Mutating a nanobody against Lactococcus ribosomal protein L5

The starting design is a nanobody that sits with its three CDR loops and part of its framework against ribosomal protein L5 from Lactococcus. Every structure and outcome here comes from a computer model, with nothing measured at the bench.

Target sequence, possibly a single domain: MIKIPINATKLLGSKVTVDKTIEPVAPRAGVESGYTKYSATSPLQPQGFELRVPNGKGAKPTRRQEVVLTDVTVAYVRNRTPKGKYSQEYVVYAEALKLA

Starting nanobody: QVQLVESGGGLVQAGGSLRLSCAASGFTINGYTIAWYRQAPGKEREWVAAIATLFDITKYADSVKGRFTISRDNAKNTVYLQMNSLKPEDTAVYYCYVYDGGDYWGQGTQVTVSA

Here is the predicted structure of the unmutated complex.
Amino acid sequence: MIKIPINATKLLGSKVTVDKTIEPVAPRAGVESGYTKYSATSPLQPQGFELRVPNGKGAKPTRRQEVVLTDVTVAYVRNRTPKGKYSQEYVVYAEALKLA
Amino acid sequence: QVQLVESGGGLVQAGGSLRLSCAASGFTINGYTIAWYRQAPGKEREWVAAIATLFDITKYADSVKGRFTISRDNAKNTVYLQMNSLKPEDTAVYYCYVYDGGDYWGQGTQVTVSA
Repeated sequence: MIKIPINATKLLGSKVTVDKTIEPVAPRAGVESGYTKYSATSPLQPQGFELRVPNGKGAKPTRRQEVVLTDVTVAYVRNRTPKGKYSQEYVVYAEALKLA
Repeated sequence: QVQLVESGGGLVQAGGSLRLSCAASGFTINGYTIAWYRQAPGKEREWVAAIATLFDITKYADSVKGRFTISRDNAKNTVYLQMNSLKPEDTAVYYCYVYDGGDYWGQGTQVTVSA
């Protein structure tokens, strides 16, 4: 998986909002390090997107609230659908997440 | 100075098609997410579609999936919204939007779909 650094506000807009912390994911040896998944929205992505932050680097919101992200990258994912077609989507990563 | 100008709106019968254009100036669209919103009378502005131009990743509101296609032309610094199979409920003023240190909206273009 290739992660591409991006300017977060150009991609997402003025702010990012997350729901409560949703799920940590354990590391997979030889594949990827562990991370926590967040459900997030932004002005340019109001239907929502998945945000991944390394375990131990993301704050735990108690409510839906604005966050500040450090070092945003994107990984492009192509998944095969049940009908044999491909869907394309990106997953947003940040090196750290703090509550605003 | 960042500016967005929409064009291509008009009156069309249900089942018809229109292509909207969003011409950008004061910045290059590559590297930005450009979005289309629409606002029907008496309703809040609603998101319709977006394109993340760095990756050509497109997303659509459920109400327009399969009927609308967002695309871009970097050489013309323009984003397009191809609207097919139009319905009366698609009647609205359509705006393009970008964030670049501030919110930038176009003036809007009217789309009217008659039964």

Residues are numbered sequentially along each chain, without an antibody numbering scheme. The binder's CDR1 meets a target helix bearing Thr9, Lys10 and Leu11. In CDR2, Phe55 and Ile57 reach target strands bearing Val74, Tyr76 and Tyr90. Framework residues Tyr37 and Trp47, with Tyr97 of CDR3, lie along the target's loop from Pro43 to Gln47, while the binder's Tyr99 rests near the end of the helix.

Each candidate is made from, and compared with, the best design so far, called the template.

Candidate 1. Could p.Ala52Asp give the binder a tighter hold on the target? Prediction: no, a looser hold. The binder's Ala52, in CDR2, only grazes the target's Leu11, and with aspartate the model cannot place the binder reliably. A carboxylate beside a leucine would probably give up water without gaining a partner. The starting design remains the template.

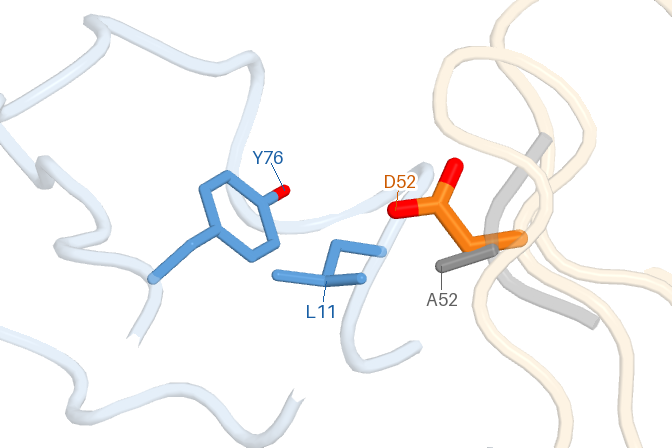
The p.Ala52Asp site, with the old side chain in gray, the new one in orange and target residues Leu11 and Tyr76 in blue. Each close-up shows one of several predicted models, with close polar atoms joined by dashes; the text counts only contacts that most of the models share.

Candidate 2. Estimate whether p.Ala52Arg improves, impairs or maintains binding. Prediction: it likely impairs binding. Alanine's light contact with the target's Leu11 again gives way to an uncertain placement. Since both charges fail, the site may simply be too hydrophobic for either, and arginine's length could add crowding. The mutation is dropped.

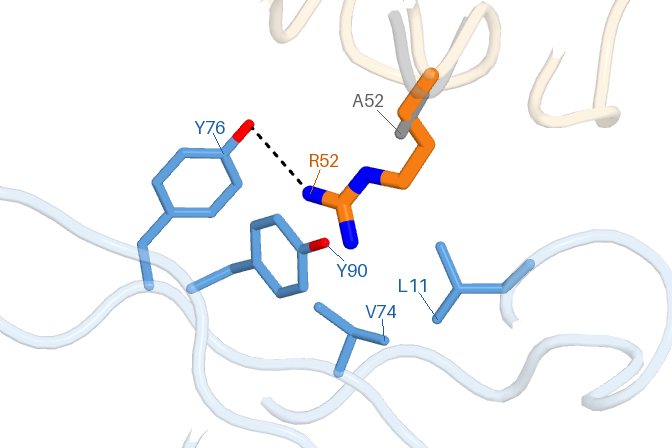
The p.Ala52Arg site with target residues Leu11, Val74, Tyr76 and Tyr90.

Candidate 3. Does p.Tyr99Val make this nanobody a weaker binder? Prediction: yes, weaker. The binder's Tyr99, in CDR3, lies across the target's Thr9, Gly13 and Ser14, and the valine variant has no dependable docking. Glycine leaves backbone exposed for a flat ring to cover, which short, branched valine probably cannot do. Tyr99 stays.

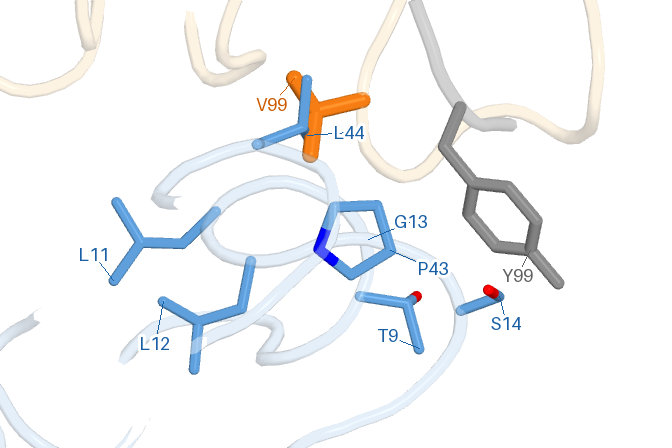
The p.Tyr99Val variant laid onto the template's pose, with target residues including Thr9, Gly13 and Ser14.

Candidate 4. Would you expect p.Tyr32Pro to loosen the binder's hold? Prediction: yes, it loosens. The binder's Tyr32, in CDR1, leans against the target's Lys10, but with proline the arrangement of the complex becomes doubtful. Proline restricts the backbone and may distort the neighboring Thr33, whose main chain hydrogen-bonds with that of Lys10. The template is unchanged.

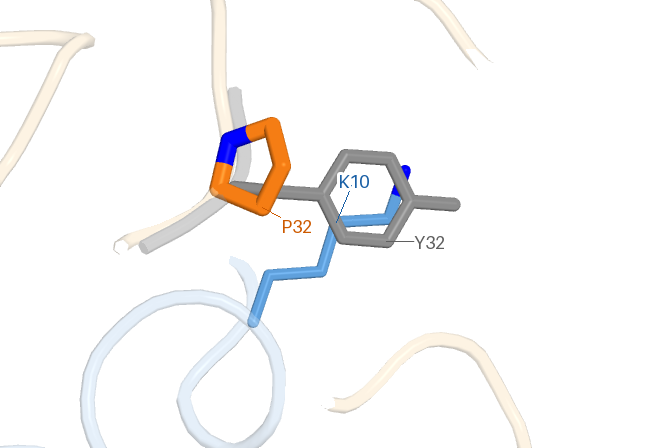
The p.Tyr32Pro site with the target's Lys10.

Candidate 5. Might you tell me whether p.Gly31Glu and p.Ala52Leu together make a weaker binder? Prediction: not weaker; stronger, in fact. In CDR1, Gly31 only skims the target's Lys10, whereas Glu31 forms a salt bridge with it. In CDR2, Leu52 turns alanine's faint touch into nonpolar contact with the target's Leu11 and Tyr90, consistent with a site that prefers hydrocarbon to charge. This candidate alone cannot divide the credit. Both mutations enter the template.

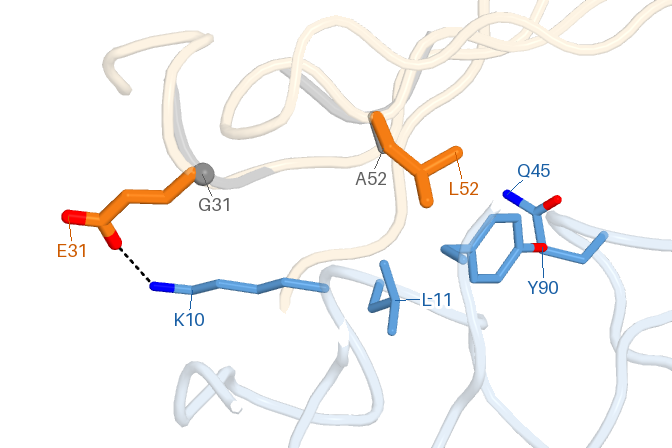
The p.Gly31Glu and p.Ala52Leu sites with target residues Lys10, Leu11, Gln45 and Tyr90.

Candidate 6. Gain, loss or no change from p.Thr33Ile with p.Ala50Trp? Prediction: a large loss. Besides its main-chain bond with the target's Lys10, the binder's Thr33 hydrogen-bonds through its side chain to the backbone of Leu11 and nestles against Leu11 and Leu44. Ala50, in CDR2, just brushes the target's Leu44 and Gln45. The double mutant finds no convincing position. The missing hydroxyl, the bulky tryptophan or both could be responsible, and neither mutation is kept.

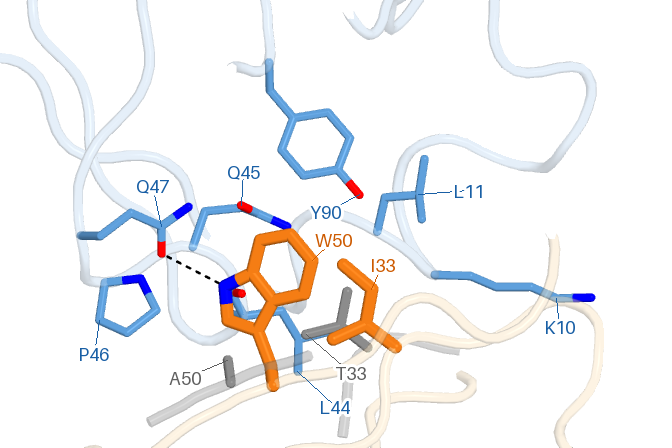
The p.Thr33Ile and p.Ala50Trp sites with target residues including Lys10, Leu11, Leu44 and Gln45.

Candidate 7. Could p.Thr33Phe tighten the binder's hold? Prediction: no, the hold is much looser. With phenylalanine replacing the threonine next to the target's Leu11 and Leu44, the model loses confidence in the complex. Two leucines might seem to invite a hydrophobic ring, but this one cannot make threonine's side-chain hydrogen bond and may be too big where the backbones meet. Thr33 stays.

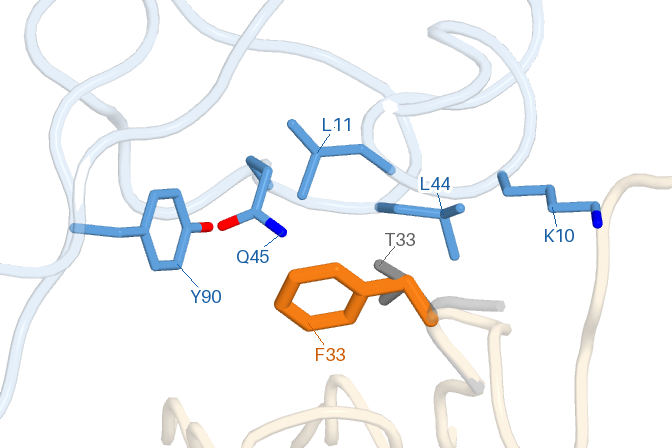
The p.Thr33Phe site with target residues Lys10, Leu11, Leu44, Gln45 and Tyr90.

Candidate 8. Is p.Phe55Ile likely to improve, impair or maintain binding? Prediction: it likely improves binding. The binder's Phe55, in CDR2, touches the target's Ile4, Ile6 and Val74. Ile55 keeps Val74, meets Tyr76 and Tyr90, and allows a hydrogen bond from its own backbone to Tyr76. A smaller side chain that is still hydrophobic seems to let the loop settle against the target's strands. This becomes the template.

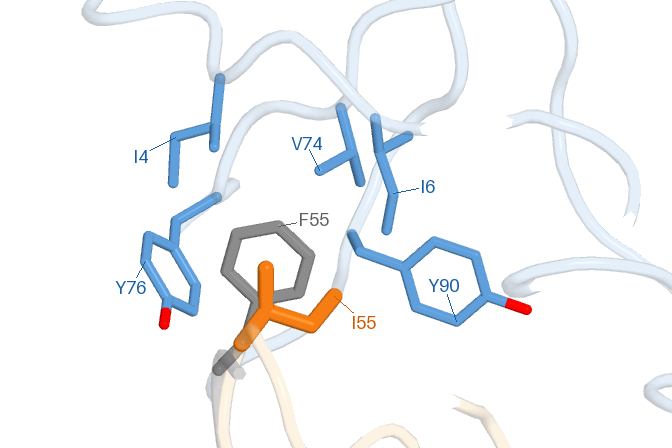
The p.Phe55Ile site with target residues Ile4, Ile6, Val74, Tyr76 and Tyr90.

Candidate 9. Does p.Lys59His weaken the binder? Prediction: yes, it is weaker. The binder's Lys59, in CDR2, forms a salt bridge with the target's Glu89 and lies against Tyr90. His59 keeps Tyr90, rests on Gln47 and hydrogen-bonds to Gln45 and Gln47, while the binder's Leu52 also picks up Gln45. However, histidine is shorter and mostly neutral, and the new contacts apparently do not repay the lost salt bridge. Lys59 is retained.

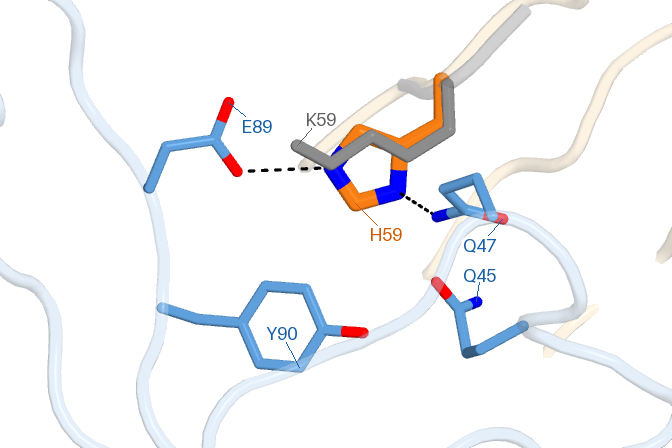
The p.Lys59His site with target residues Gln45, Gln47, Glu89 and Tyr90.

Candidate 10. Would you expect p.Leu52Ala to loosen the hold? Prediction: yes, it loosens. Leucine's contact with the target's Leu11 and Tyr90 shrinks to a graze of Leu11. The binder's Ile55 also loses its nonpolar contact with Tyr76, and Lys59 trades its Glu89 salt bridge for a hydrogen bond to the backbone of the target's Gly48. This reversal isolates a contribution from Leu52, which may both fill space and steady CDR2. The leucine stays.

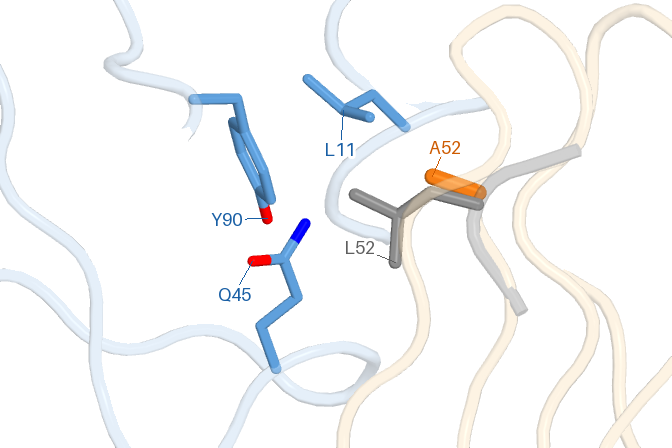
The p.Leu52Ala site with target residues Leu11, Gln45 and Tyr90.

Candidate 11. I wonder whether p.Ile55Glu makes a weaker binder. Prediction: yes, a far weaker one. Of isoleucine's target partners, Val74, Tyr76 and Tyr90, glutamate keeps only Tyr76, and without the backbone hydrogen bond. The binder's Leu52 and Leu54 gain contacts with the target's Gln45 and Val74 respectively, but Lys59 loses its salt bridge. A charge seems poorly suited to this hydrophobic patch, so the template keeps Ile55.

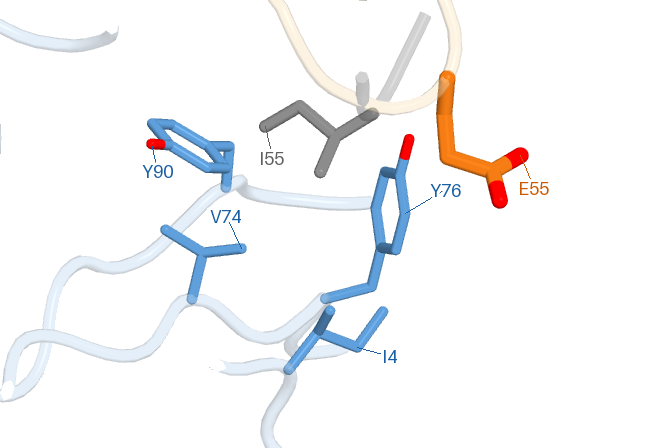
The p.Ile55Glu site with target residues Ile4, Val74, Tyr76 and Tyr90.

Candidate 12. Gain, loss or no change from p.Lys59Arg with p.Tyr99Leu? Prediction: a heavy loss. In the template, Lys59 engages the target's Glu89 and Tyr90, and Tyr99 covers Thr9, Gly13 and Ser14. With both replaced, no trustworthy complex emerges. Arginine preserves the charge while leucine removes the ring, so the earlier valine result casts suspicion on position 99, though the two effects cannot be separated here. Both mutations are discarded.

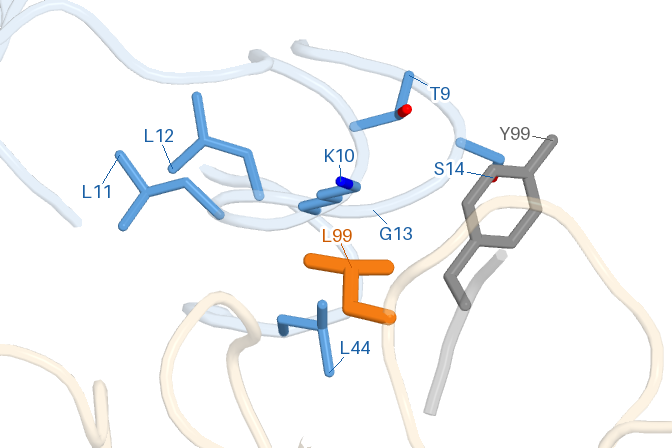
The p.Tyr99Leu mutation, with the variant laid onto the template's pose, beside target residues including Thr9, Gly13 and Ser14.

Candidate 13. Could p.Tyr32Leu give the binder a tighter hold? Prediction: yes, a tighter hold. Like tyrosine, Leu32 rests against the target's Lys10. Elsewhere, the binder's Leu54 gains contact with Lys10 and Leu11, and Leu52 with Gln45, while Glu31 loses its salt bridge. The contact at position 32 does not itself explain the gain. Leucine may let CDR2 sit closer without constraining the backbone as proline does. This becomes the template.

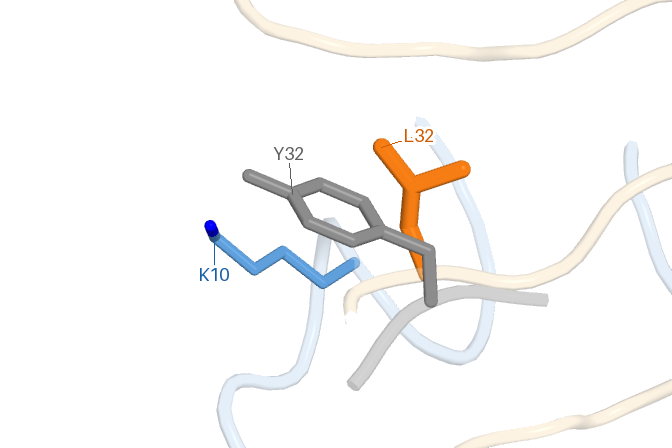
The p.Tyr32Leu site with the target's Lys10.

Candidate 14. Estimate whether p.Thr33Tyr improves, impairs or maintains binding. Prediction: it likely impairs binding severely. The template's Thr33 now hydrogen-bonds through its side chain to the backbones of both Lys10 and Leu11 on the target. With tyrosine, the binder's position is unresolved. Tyrosine also has a hydroxyl, but at the far end of a ring, probably too distant to make those bonds. The mutation is set aside.

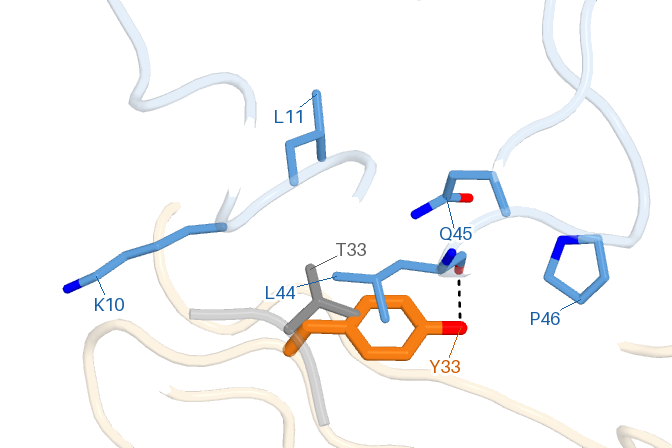
The p.Thr33Tyr site with target residues Lys10, Leu11, Leu44, Gln45 and Pro46.

Candidate 15. Does p.Thr33Ile on its own make a weaker binder? Prediction: yes, much weaker. Threonine's fit against the target's Lys10, Leu11 and Leu44 is replaced by a docking the model cannot trust. Isoleucine is branched like threonine and only a little larger, so the missing hydroxyl is the likeliest cause. In this template, the mutation does its damage without any tryptophan at position 50. Thr33 stays.

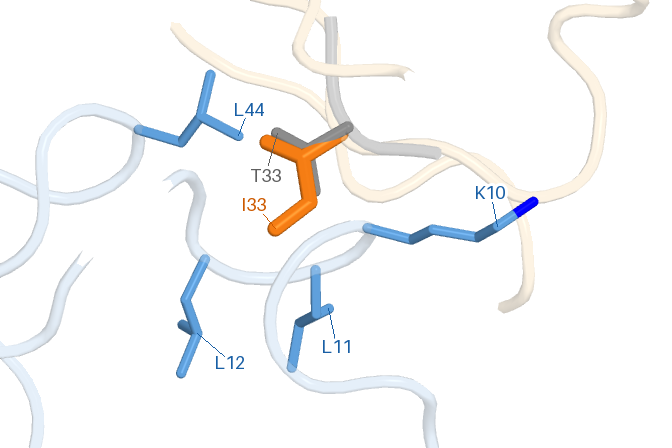
The p.Thr33Ile variant laid onto the template's pose, with target residues Lys10, Leu11, Leu12 and Leu44.

Candidate 16. Would you expect p.Tyr99Gln to loosen the hold? Prediction: yes, it loosens greatly. Gln99 still touches the target's Gly13 and makes a hydrogen bond to the backbone of Ser14, but it gives up tyrosine's nonpolar contact with Thr9 and Ser14. The binder shifts, and its Lys59 loses contact with the target's Gln45. As with valine and leucine, a side chain without the broad ring seems unable to brace this edge. The template stands.

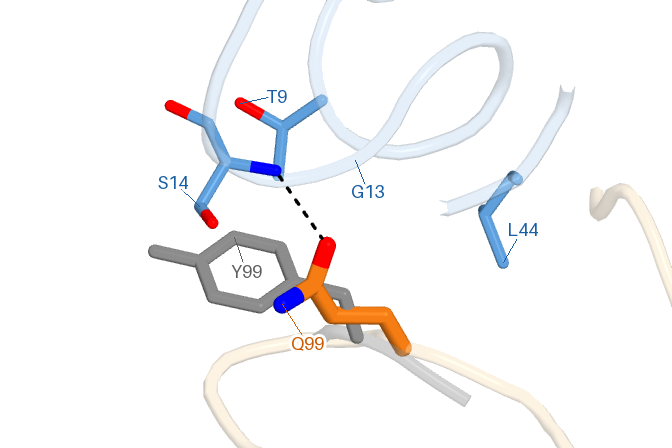
The p.Tyr99Gln site with target residues Thr9, Gly13, Ser14 and Leu44.

The best design overall is candidate 13, carrying p.Gly31Glu, p.Tyr32Leu, p.Ala52Leu and p.Phe55Ile. It is predicted to bind far better than the starting design, with a confidently modelled interface.

Final nanobody: QVQLVESGGGLVQAGGSLRLSCAASGFTINELTIAWYRQAPGKEREWVAAILTLIDITKYADSVKGRFTISRDNAKNTVYLQMNSLKPEDTAVYYCYVYDGGDYWGQGTQVTVSA

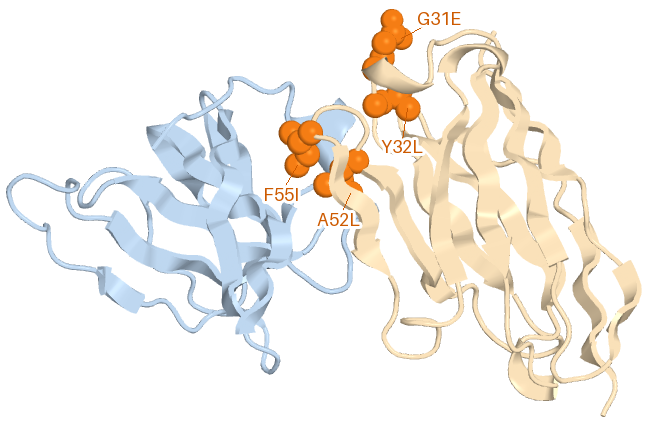
The whole final complex, with the target in pale blue, the binder in pale orange and the side chains that differ from the start as orange spheres.

What does this target want from a binder? At the target's helix, the predictions favor threonine at binder position 33, small enough to fit and able to hydrogen-bond to the backbone of Lys10 and Leu11. They also favor tyrosine at 99 over the target's Thr9, Gly13 and Ser14, and leucine at 32 against Lys10. The value of Glu31 is unsettled, since it is never tested alone and its salt bridge disappears.

Across the target's Ile6, Leu11, Val74, Tyr76 and Tyr90, the predictions favor medium-sized aliphatic side chains: Leu52 and Ile55, accompanied by Leu54 and Ile57. At the edge of that patch, they favor Lys59 paired with the target's Glu89. The binder's Tyr37, Trp47, Tyr60 and Tyr97 line the target's loop from Pro43 to Gln47, though no substitutions are tried there.

The predictions argue against charges at 52 or 55, alanine at 52, proline at 32, histidine at 59, larger side chains at 33 and giving up the ring at 99.